Substitutions in a minibinder against a MOSC domain protein

The target is a MOSC domain-containing protein from Pseudomonadota. The site spans short helices, neighbouring strands and a long loop, and is faced by a helical minibinder of 69 residues.

Target sequence: MPQATPETLALALPHVLAAPKDDAPIHTLCFRKGFGKRDFRESLTLTVAEGVPGERWMKHPWMKLADGSPDPRIQISILGSRVVEAVVTEPEMIHPGDTIVADMDFSEENLPVGTRLRIGTAVVEVSDLWNDACVKWKKRYGKPAFDWVRAPGHPELRLRGVLCRIVEDGEVTVADRIRKI

Starting binder: PLPTAADDREKLRRAREREDEMMRRAESPADRRLAQLMLRLVIGNLRARRALRRRSGEATPDDETLFDV

Computed backbone of the complex, before any changes:
């Protein structure tokens, strides 16, 4: 089977929940140039005004405010690396391409809405806009992975990660860690 | 049905070939890191599947040499 199965995902869940609660290592940083393009980098600039300058959020936001401007609640996305481990089961699969992939527990219990995170010299805030699995997630990783994110009792675990706004400009490198403040 | 050890051996071969391709095309340290990470992800998945076969009584002798290449 090329995709994760309900059985393998059920076995992965305890490992996902055992991720660090704080002081978490970063695995990847991704500059999202456009549709289907992943530009993995050693560093990113995060700004309150523009998100990651030049990135997809500014140019092609998938959520907008009432005035048509990009919604800052989606400026960056952070996904748990143990979830990536569970759903990327084939060598041909594309990496999810979230702005940051890090080994951290992103559940509501650990990171309530409004929690601020220091990442390098930047600060971000966990938004109230929860990232549910989308059609692309289902196409890339399969129906079991899609259902897993949405299963009863799982939405509060934020298996698809968190969406954050930037509240203090800064630089992030792959050597930086994510810390609660 | 659960994948067999033979299925997983072929997946490991493809994952190593994919890593080699990514390394040849890599233009930065980040590209090389991603290539290595993707292989580790597949290996971790294959280890989890082997553990599942052992736990469910479906292990075969092929599981013993799965990563011997």
């Amino acid at each position: 089977m090329p995709q994760a199965t309900p059985e393998t995902l059920a076995l992965a869940l305890p490992h996902v929940l055992a991720a660090p609660k704080d002081d978490a290592p970063i695995h990847t940083l991704c500059f999202r140039k456009g549709f289907g393009k992943r530009d993995f980098r050693e560093s990113l600039t995060l700004t309150v005004a523009e998100g990651v300058p030049g990135e997809r959020w500014m140019k092609h936001p998938w959520m907008k405010l009432a005035d048509g401007s990009p919604d800052p609640r989606i400026q960056i996305s952070i996904l748990g690396s143990r979830v990536v481990e569970a759903v990327v089961t084939e060598p041909e699969m594309i990496h999810p391409g979230d702005t940051i992939v890090a080994d951290m527990d992103f559940s509501e219990e650990n990171l309530p809405v409004g929690t601020r995170l220091r990442i390098g010299t930047a600060v971000v805030e966990v938004s109230d806009l929860w990232n549910d699995a989308c059609v692309k997630w289902k196409k890339r990783y399969g129906k079991p992975a899609f259902d897993w994110v949405r299963a009863p009792g799982h939405p509060e675990l934020r298996l698809r990660g968190v969406l954050c706004r930037i509240v203090e400009d800064g630089e992030v490198t792959v050597a930086d860690r994510i810390r609660k403040i | 049905p659960l994948p067999t050890a033979a299925d997983d051996r072929e997946k490991l071969r493809r994952a190593r070939e994919r890593e080699d391709e990514m390394m040849r095309r890599a233009e930065s340290p980040a590209d090389r890191r991603l290539a290595q990470l993707m292989l580790r992800l597949v290996i971790g998945n294959l280890r989890a599947r082997r553990a599942l076969r052992r736990r469910s009584g479906e292990a075969t002798p092929d599981d013993e040499t799965l990563f011997d290449v």

At the start, binder helix 1 meets the target loop around Glu90, Pro91 and Glu92, while helix 2 runs from target Phe40 past His95 and Glu85 to Leu11. All structures and outcomes here are computed, and none has been checked by experiment. Each candidate is built on and compared with the template, the best design so far. Substitutions always refer to the binder.

1. With p.Leu37Phe, computed binding goes up sharply. The original leucine in helix 2 only grazes target Thr28 and His95, whereas phenylalanine lies against both and also reaches His27, Ser81 and Val101. The broad ring probably fills a hollow that leucine leaves partly empty. This candidate becomes the template.

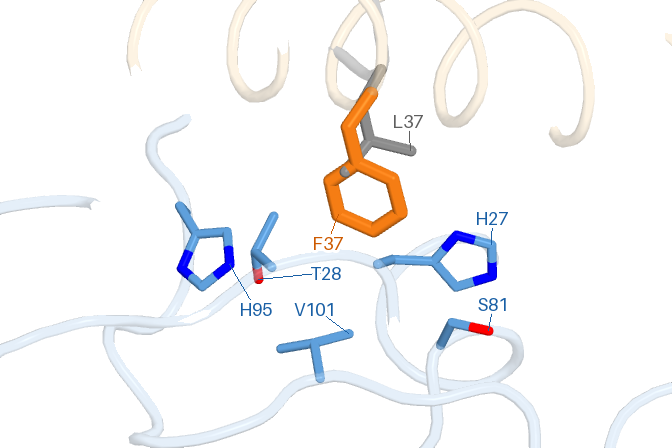
The p.Leu37Phe substitution beside target His27, Thr28, Ser81, His95 and Val101, with the old side chain gray, the new one orange and target residues blue. Throughout, dashed lines are the polar contacts of just the one model drawn; a bond that most other predictions lack is treated as absent in the text.

2. The substitution p.Phe37Thr makes predicted binding far weaker. Of the ring's target partners, threonine keeps only Thr28, and binder Leu41 also loses target Val88. A small polar side chain apparently cannot fill this space, so Phe37 stays.

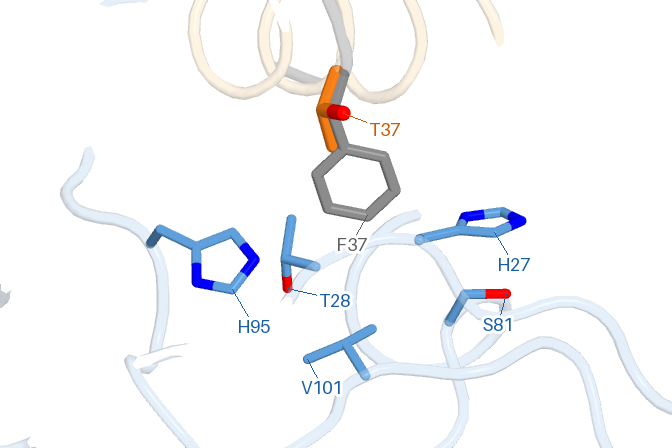
Position 37 in p.Phe37Thr, with target His27, Thr28, Ser81, His95 and Val101.

3. For p.Ala30Val, the modelled interaction gets much weaker. Valine, near the start of helix 2, still touches target Phe40, Arg41 and Glu42, but the backbone hydrogen bond to Glu42 disappears, as does the contact of binder Leu34 with target His95. The branched side chain may hold the helix too far from the target. Ala30 is kept.

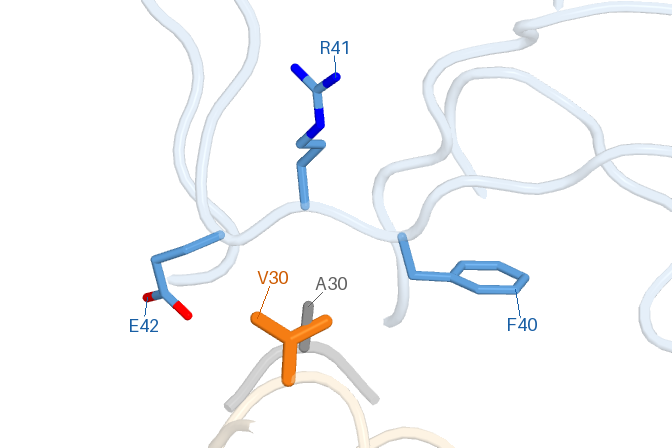
The p.Ala30Val site next to target Phe40, Arg41 and Glu42.

4. Candidate p.Leu41Ala performs about the same as the template in silico. Alanine in helix 2 retains leucine's contacts with target Val84, Glu85 and Val88. Binder Phe37 gains target Val84 and binder Met38 gains Val88, while binder Ala15 loses Pro91. Neighbouring side chains seem to make up for the missing bulk. The template is unchanged.

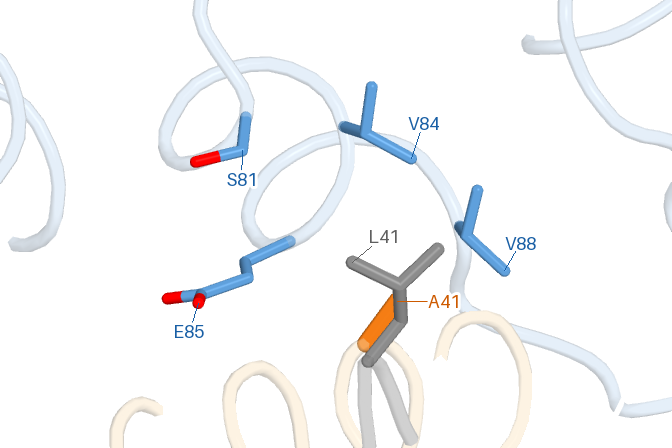
The p.Leu41Ala substitution among target Ser81, Val84, Glu85 and Val88.

5. With p.Arg18Met + p.Leu34Met + p.Leu52Tyr + p.Arg55Leu, computed binding drops steeply. Met18 in helix 1 keeps target Pro91 and adds Glu92. In helix 2, Met34 still meets target Phe40 and His95, Tyr52 still meets Leu11, and Leu55 gives up arginine's faint touch on Leu11. These modest differences do not explain the drop, and no single substitution can be blamed. None is retained.

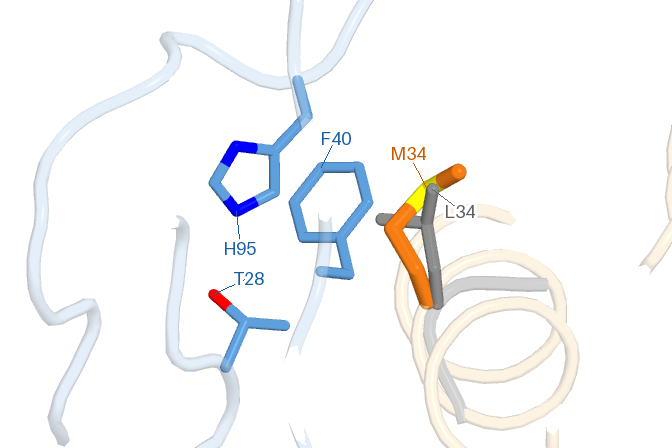
The p.Leu34Met part of this candidate, with target Thr28, Phe40 and His95.

6. Introducing p.Ala48Ile makes predicted binding stronger. Alanine at this helix 2 position has no lasting contact with the target, but isoleucine reaches Thr8, Ala12 and Ala86. Binder Asn45, Leu52 and Arg55 also settle against target Val88, Thr8 and Leu11, respectively. The larger hydrophobic group likely closes a gap against the target's helices. Ile48 joins Phe37 in the template.

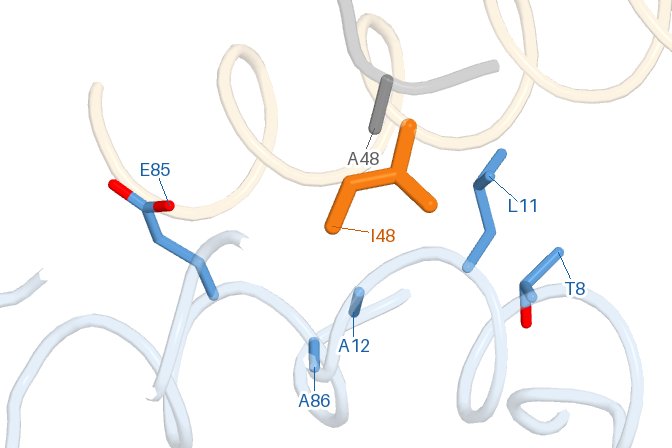
The p.Ala48Ile substitution facing target Thr8, Leu11, Ala12, Glu85 and Ala86.

7. The p.Met38Ser candidate underperforms badly in silico. Methionine extends from helix 2 to target Ile94 and His95, and serine reaches neither. Binder Arg14 also loses target Pro91 and its salt bridges to Glu90 and Glu92. A new salt bridge from binder Arg40 to target Glu85 and a hydrogen bond from binder Arg33 to the target Val174 backbone evidently do not compensate. Met38 remains.

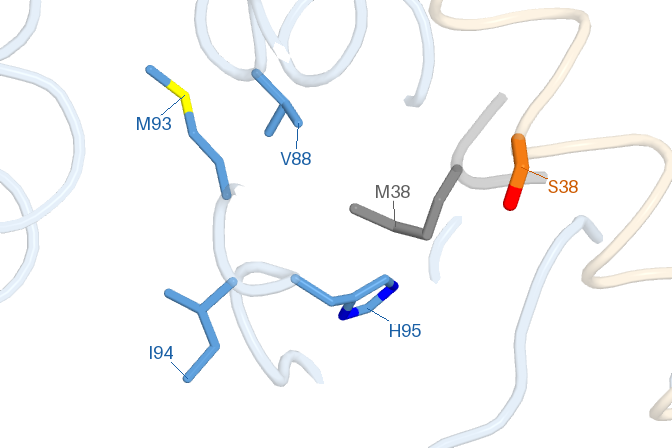
Position 38 in p.Met38Ser, near target Val88, Met93, Ile94 and His95.

8. Under p.Arg18Tyr + p.Glu27Gln + p.Pro29Leu + p.Leu52Ile, the modelled interaction gets weaker. Tyr18 keeps target Pro91 and adds Glu92, binder loop position 27 stays clear of the target, and Leu29 touches Glu42 as proline does. Ile52 holds target Thr8 and Leu11 but loses Glu7. Binder Arg14 again loses its salt bridges, which may contribute, though the individual effects cannot be separated. The set is dropped.

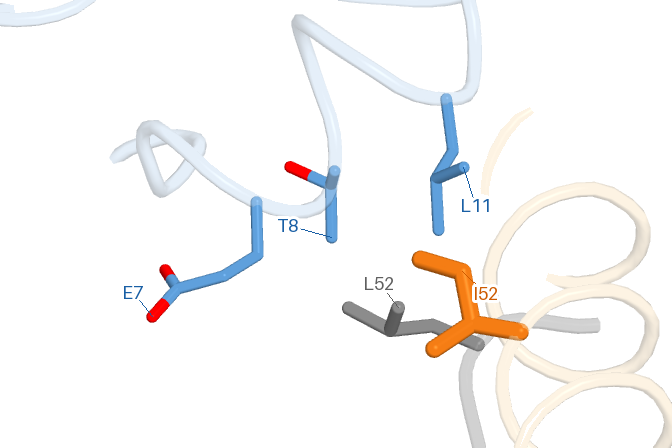
The p.Leu52Ile part of this candidate, with target Glu7, Thr8 and Leu11.

9. With p.Met38Asn, predicted binding is much weaker. Asparagine forms a hydrogen bond to target His95, but methionine's packing against Ile94 and His95 is gone, and binder Arg14 detaches from target Glu90, Pro91 and Glu92. Taken with the serine result, this suggests that a long nonpolar side chain here seats the target loop and indirectly supports the helix 1 salt bridges. The template keeps Met38.

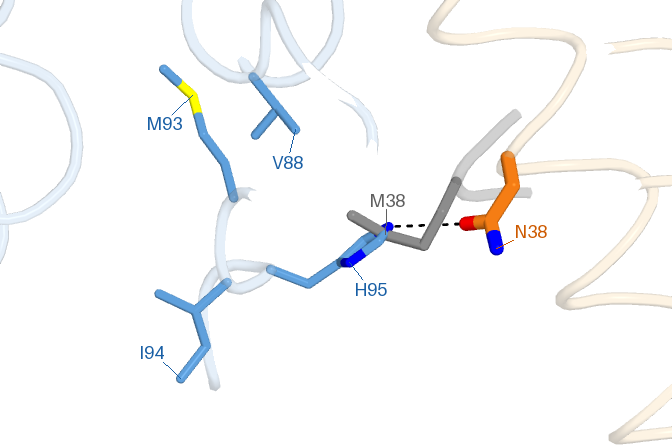
The p.Met38Asn substitution beside target Val88, Met93, Ile94 and His95.

10. After p.Asn45Thr, computed binding goes down markedly. Asparagine in helix 2 hydrogen-bonds to the backbone of target Glu85 and Ala86, while threonine bonds to that of Glu85 and Val88. Both touch Thr89. Binder Met38 loses target Ile94, and binder Ile48 trades Ala86 for Leu11. The shorter, branched residue may shift how the helix sits, so that its neighbours fit less well. Asn45 is retained.

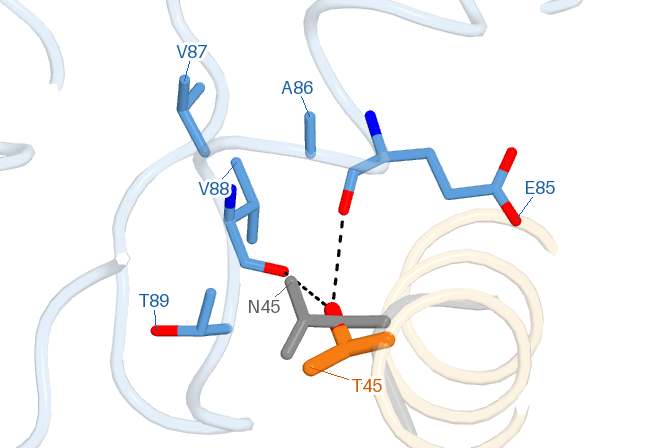
The p.Asn45Thr site along target Glu85, Ala86, Val87, Val88 and Thr89.

11. The combination p.Ala15Gly + p.Phe37Leu + p.Arg40Leu + p.Asn45His falls far below the template in silico. Gly15 in helix 1 scarcely reaches target Pro91, Leu37 keeps only His27, and Leu40 loses arginine's marginal contact with His27. His45 preserves the backbone hydrogen bonds to target Glu85 and Ala86 but no longer rests on Val88. Candidate 1 makes the loss of Phe37 a likely contributor, while the share of the others is unknown. The template stands.

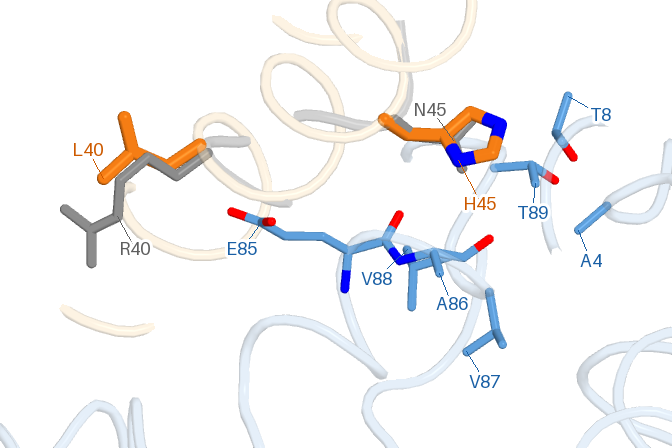
The p.Asn45His and p.Arg40Leu substitutions, with target Ala4, Thr8, Glu85, Ala86, Val87, Val88 and Thr89.

12. With p.Arg18Pro, the modelled interaction weakens greatly. Arginine lies against target Pro91, whereas proline makes no stable contact. Binder Arg14 also loses target Pro91, Met38 loses Ile94, and Asn45 loses Val88. Proline lacks the backbone NH needed for helical hydrogen bonding, so distortion of helix 1 could account for these wider losses. Arg18 stays.

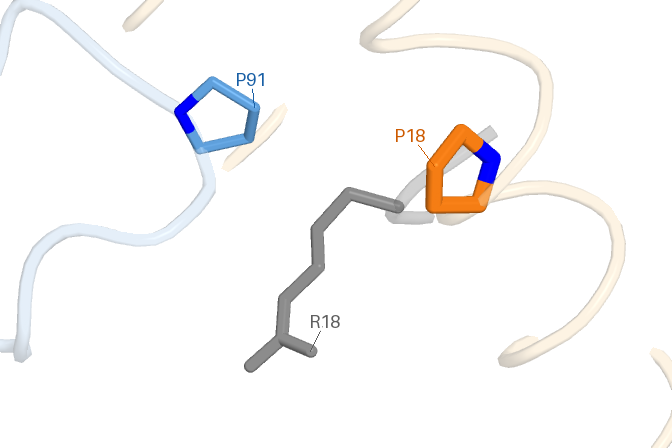
The p.Arg18Pro substitution opposite target Pro91.

13. For p.Arg55Phe, computed binding is essentially unchanged. Arginine, late in helix 2, touches target Leu11, and phenylalanine finds no consistent partner. This peripheral contact seems to matter little. The substitution is not adopted.

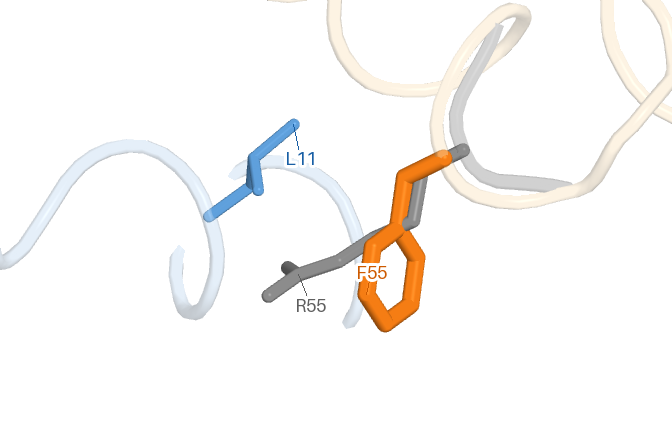
Position 55 in p.Arg55Phe, with target Leu11.

14. Candidate p.Glu10Arg + p.Glu27Ser + p.Arg40Gln + p.Leu41Ala outperforms the template in silico. Binder positions 10 (helix 1) and 27 (loop) have no persistent target contact before or after, and Gln40 drops the faint touch on target His27. Ala41 keeps target Val88 but loses Val84 and Glu85, while binder Phe37 gains Val84 and Met38 gains Val88. Closer packing is possible, as is a benefit from removing negative charge near an acidic site. However, p.Leu41Ala alone is neutral on an earlier template, and no one substitution can be credited. All four enter the template.

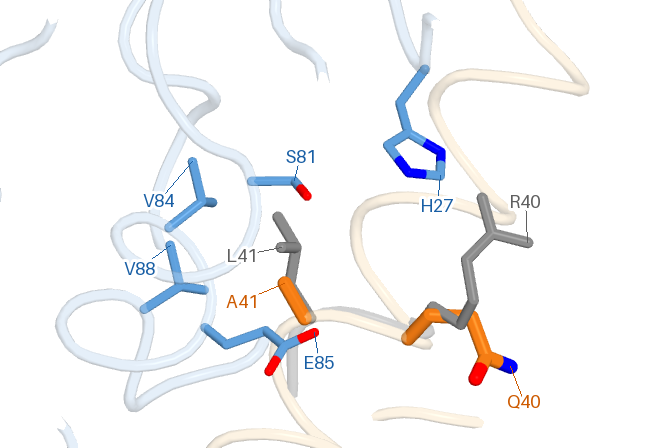
The p.Leu41Ala and p.Arg40Gln substitutions, with target His27, Ser81, Val84, Glu85 and Val88.

15. With p.Pro29Arg, predicted binding stays about level. Both residues touch target Glu42 from the start of helix 2, and arginine forms no salt bridge despite the opposite charges, which may be why nothing is gained. Pro29 is kept.

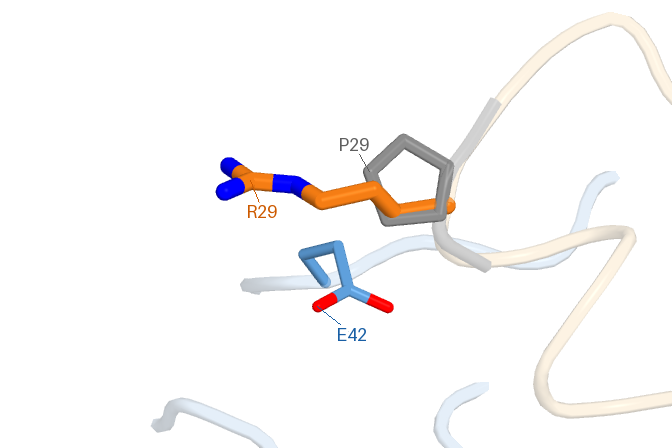
The p.Pro29Arg substitution next to target Glu42.

The best design overall is candidate 14, which carries p.Glu10Arg + p.Glu27Ser + p.Phe37 in place of Leu37, together with p.Arg40Gln + p.Leu41Ala + p.Ala48Ile. Its predicted binding is far stronger than that of the starting binder, and its interface is modelled with confidence.

Final binder: PLPTAADDRRKLRRAREREDEMMRRASSPADRRLAQFMLQAVIGNLRIRRALRRRSGEATPDDETLFDV

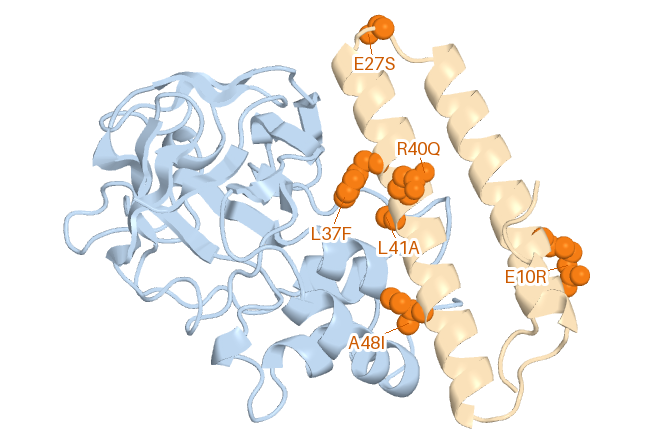
The whole final complex, with the target pale blue, the binder pale orange and side chains that differ from the start as orange spheres.

For this target, the predictions favor an interface carried by helix 2. They call for a large aromatic ring at binder position 37 against target His27, Thr28, His95 and Val101, a long nonpolar residue at 38 against Ile94 and His95, and a bulky aliphatic one at 48 against Thr8, Ala12 and Ala86. Binder position 30 is best left as alanine, preserving its backbone hydrogen bond to target Glu42, and position 45 as asparagine, bonded to the backbone of Glu85 and Ala86. On helix 1, binder Lys11 and Arg14 complement the acidic target loop in the best design, though neither is tested directly.

Binder positions 29, 41 and 55 tolerate the single substitutions tried. The predictions argue against small or polar replacements at 37 and 38, valine at 30, threonine at 45 and proline at 18, even where the replacement offers a new hydrogen bond.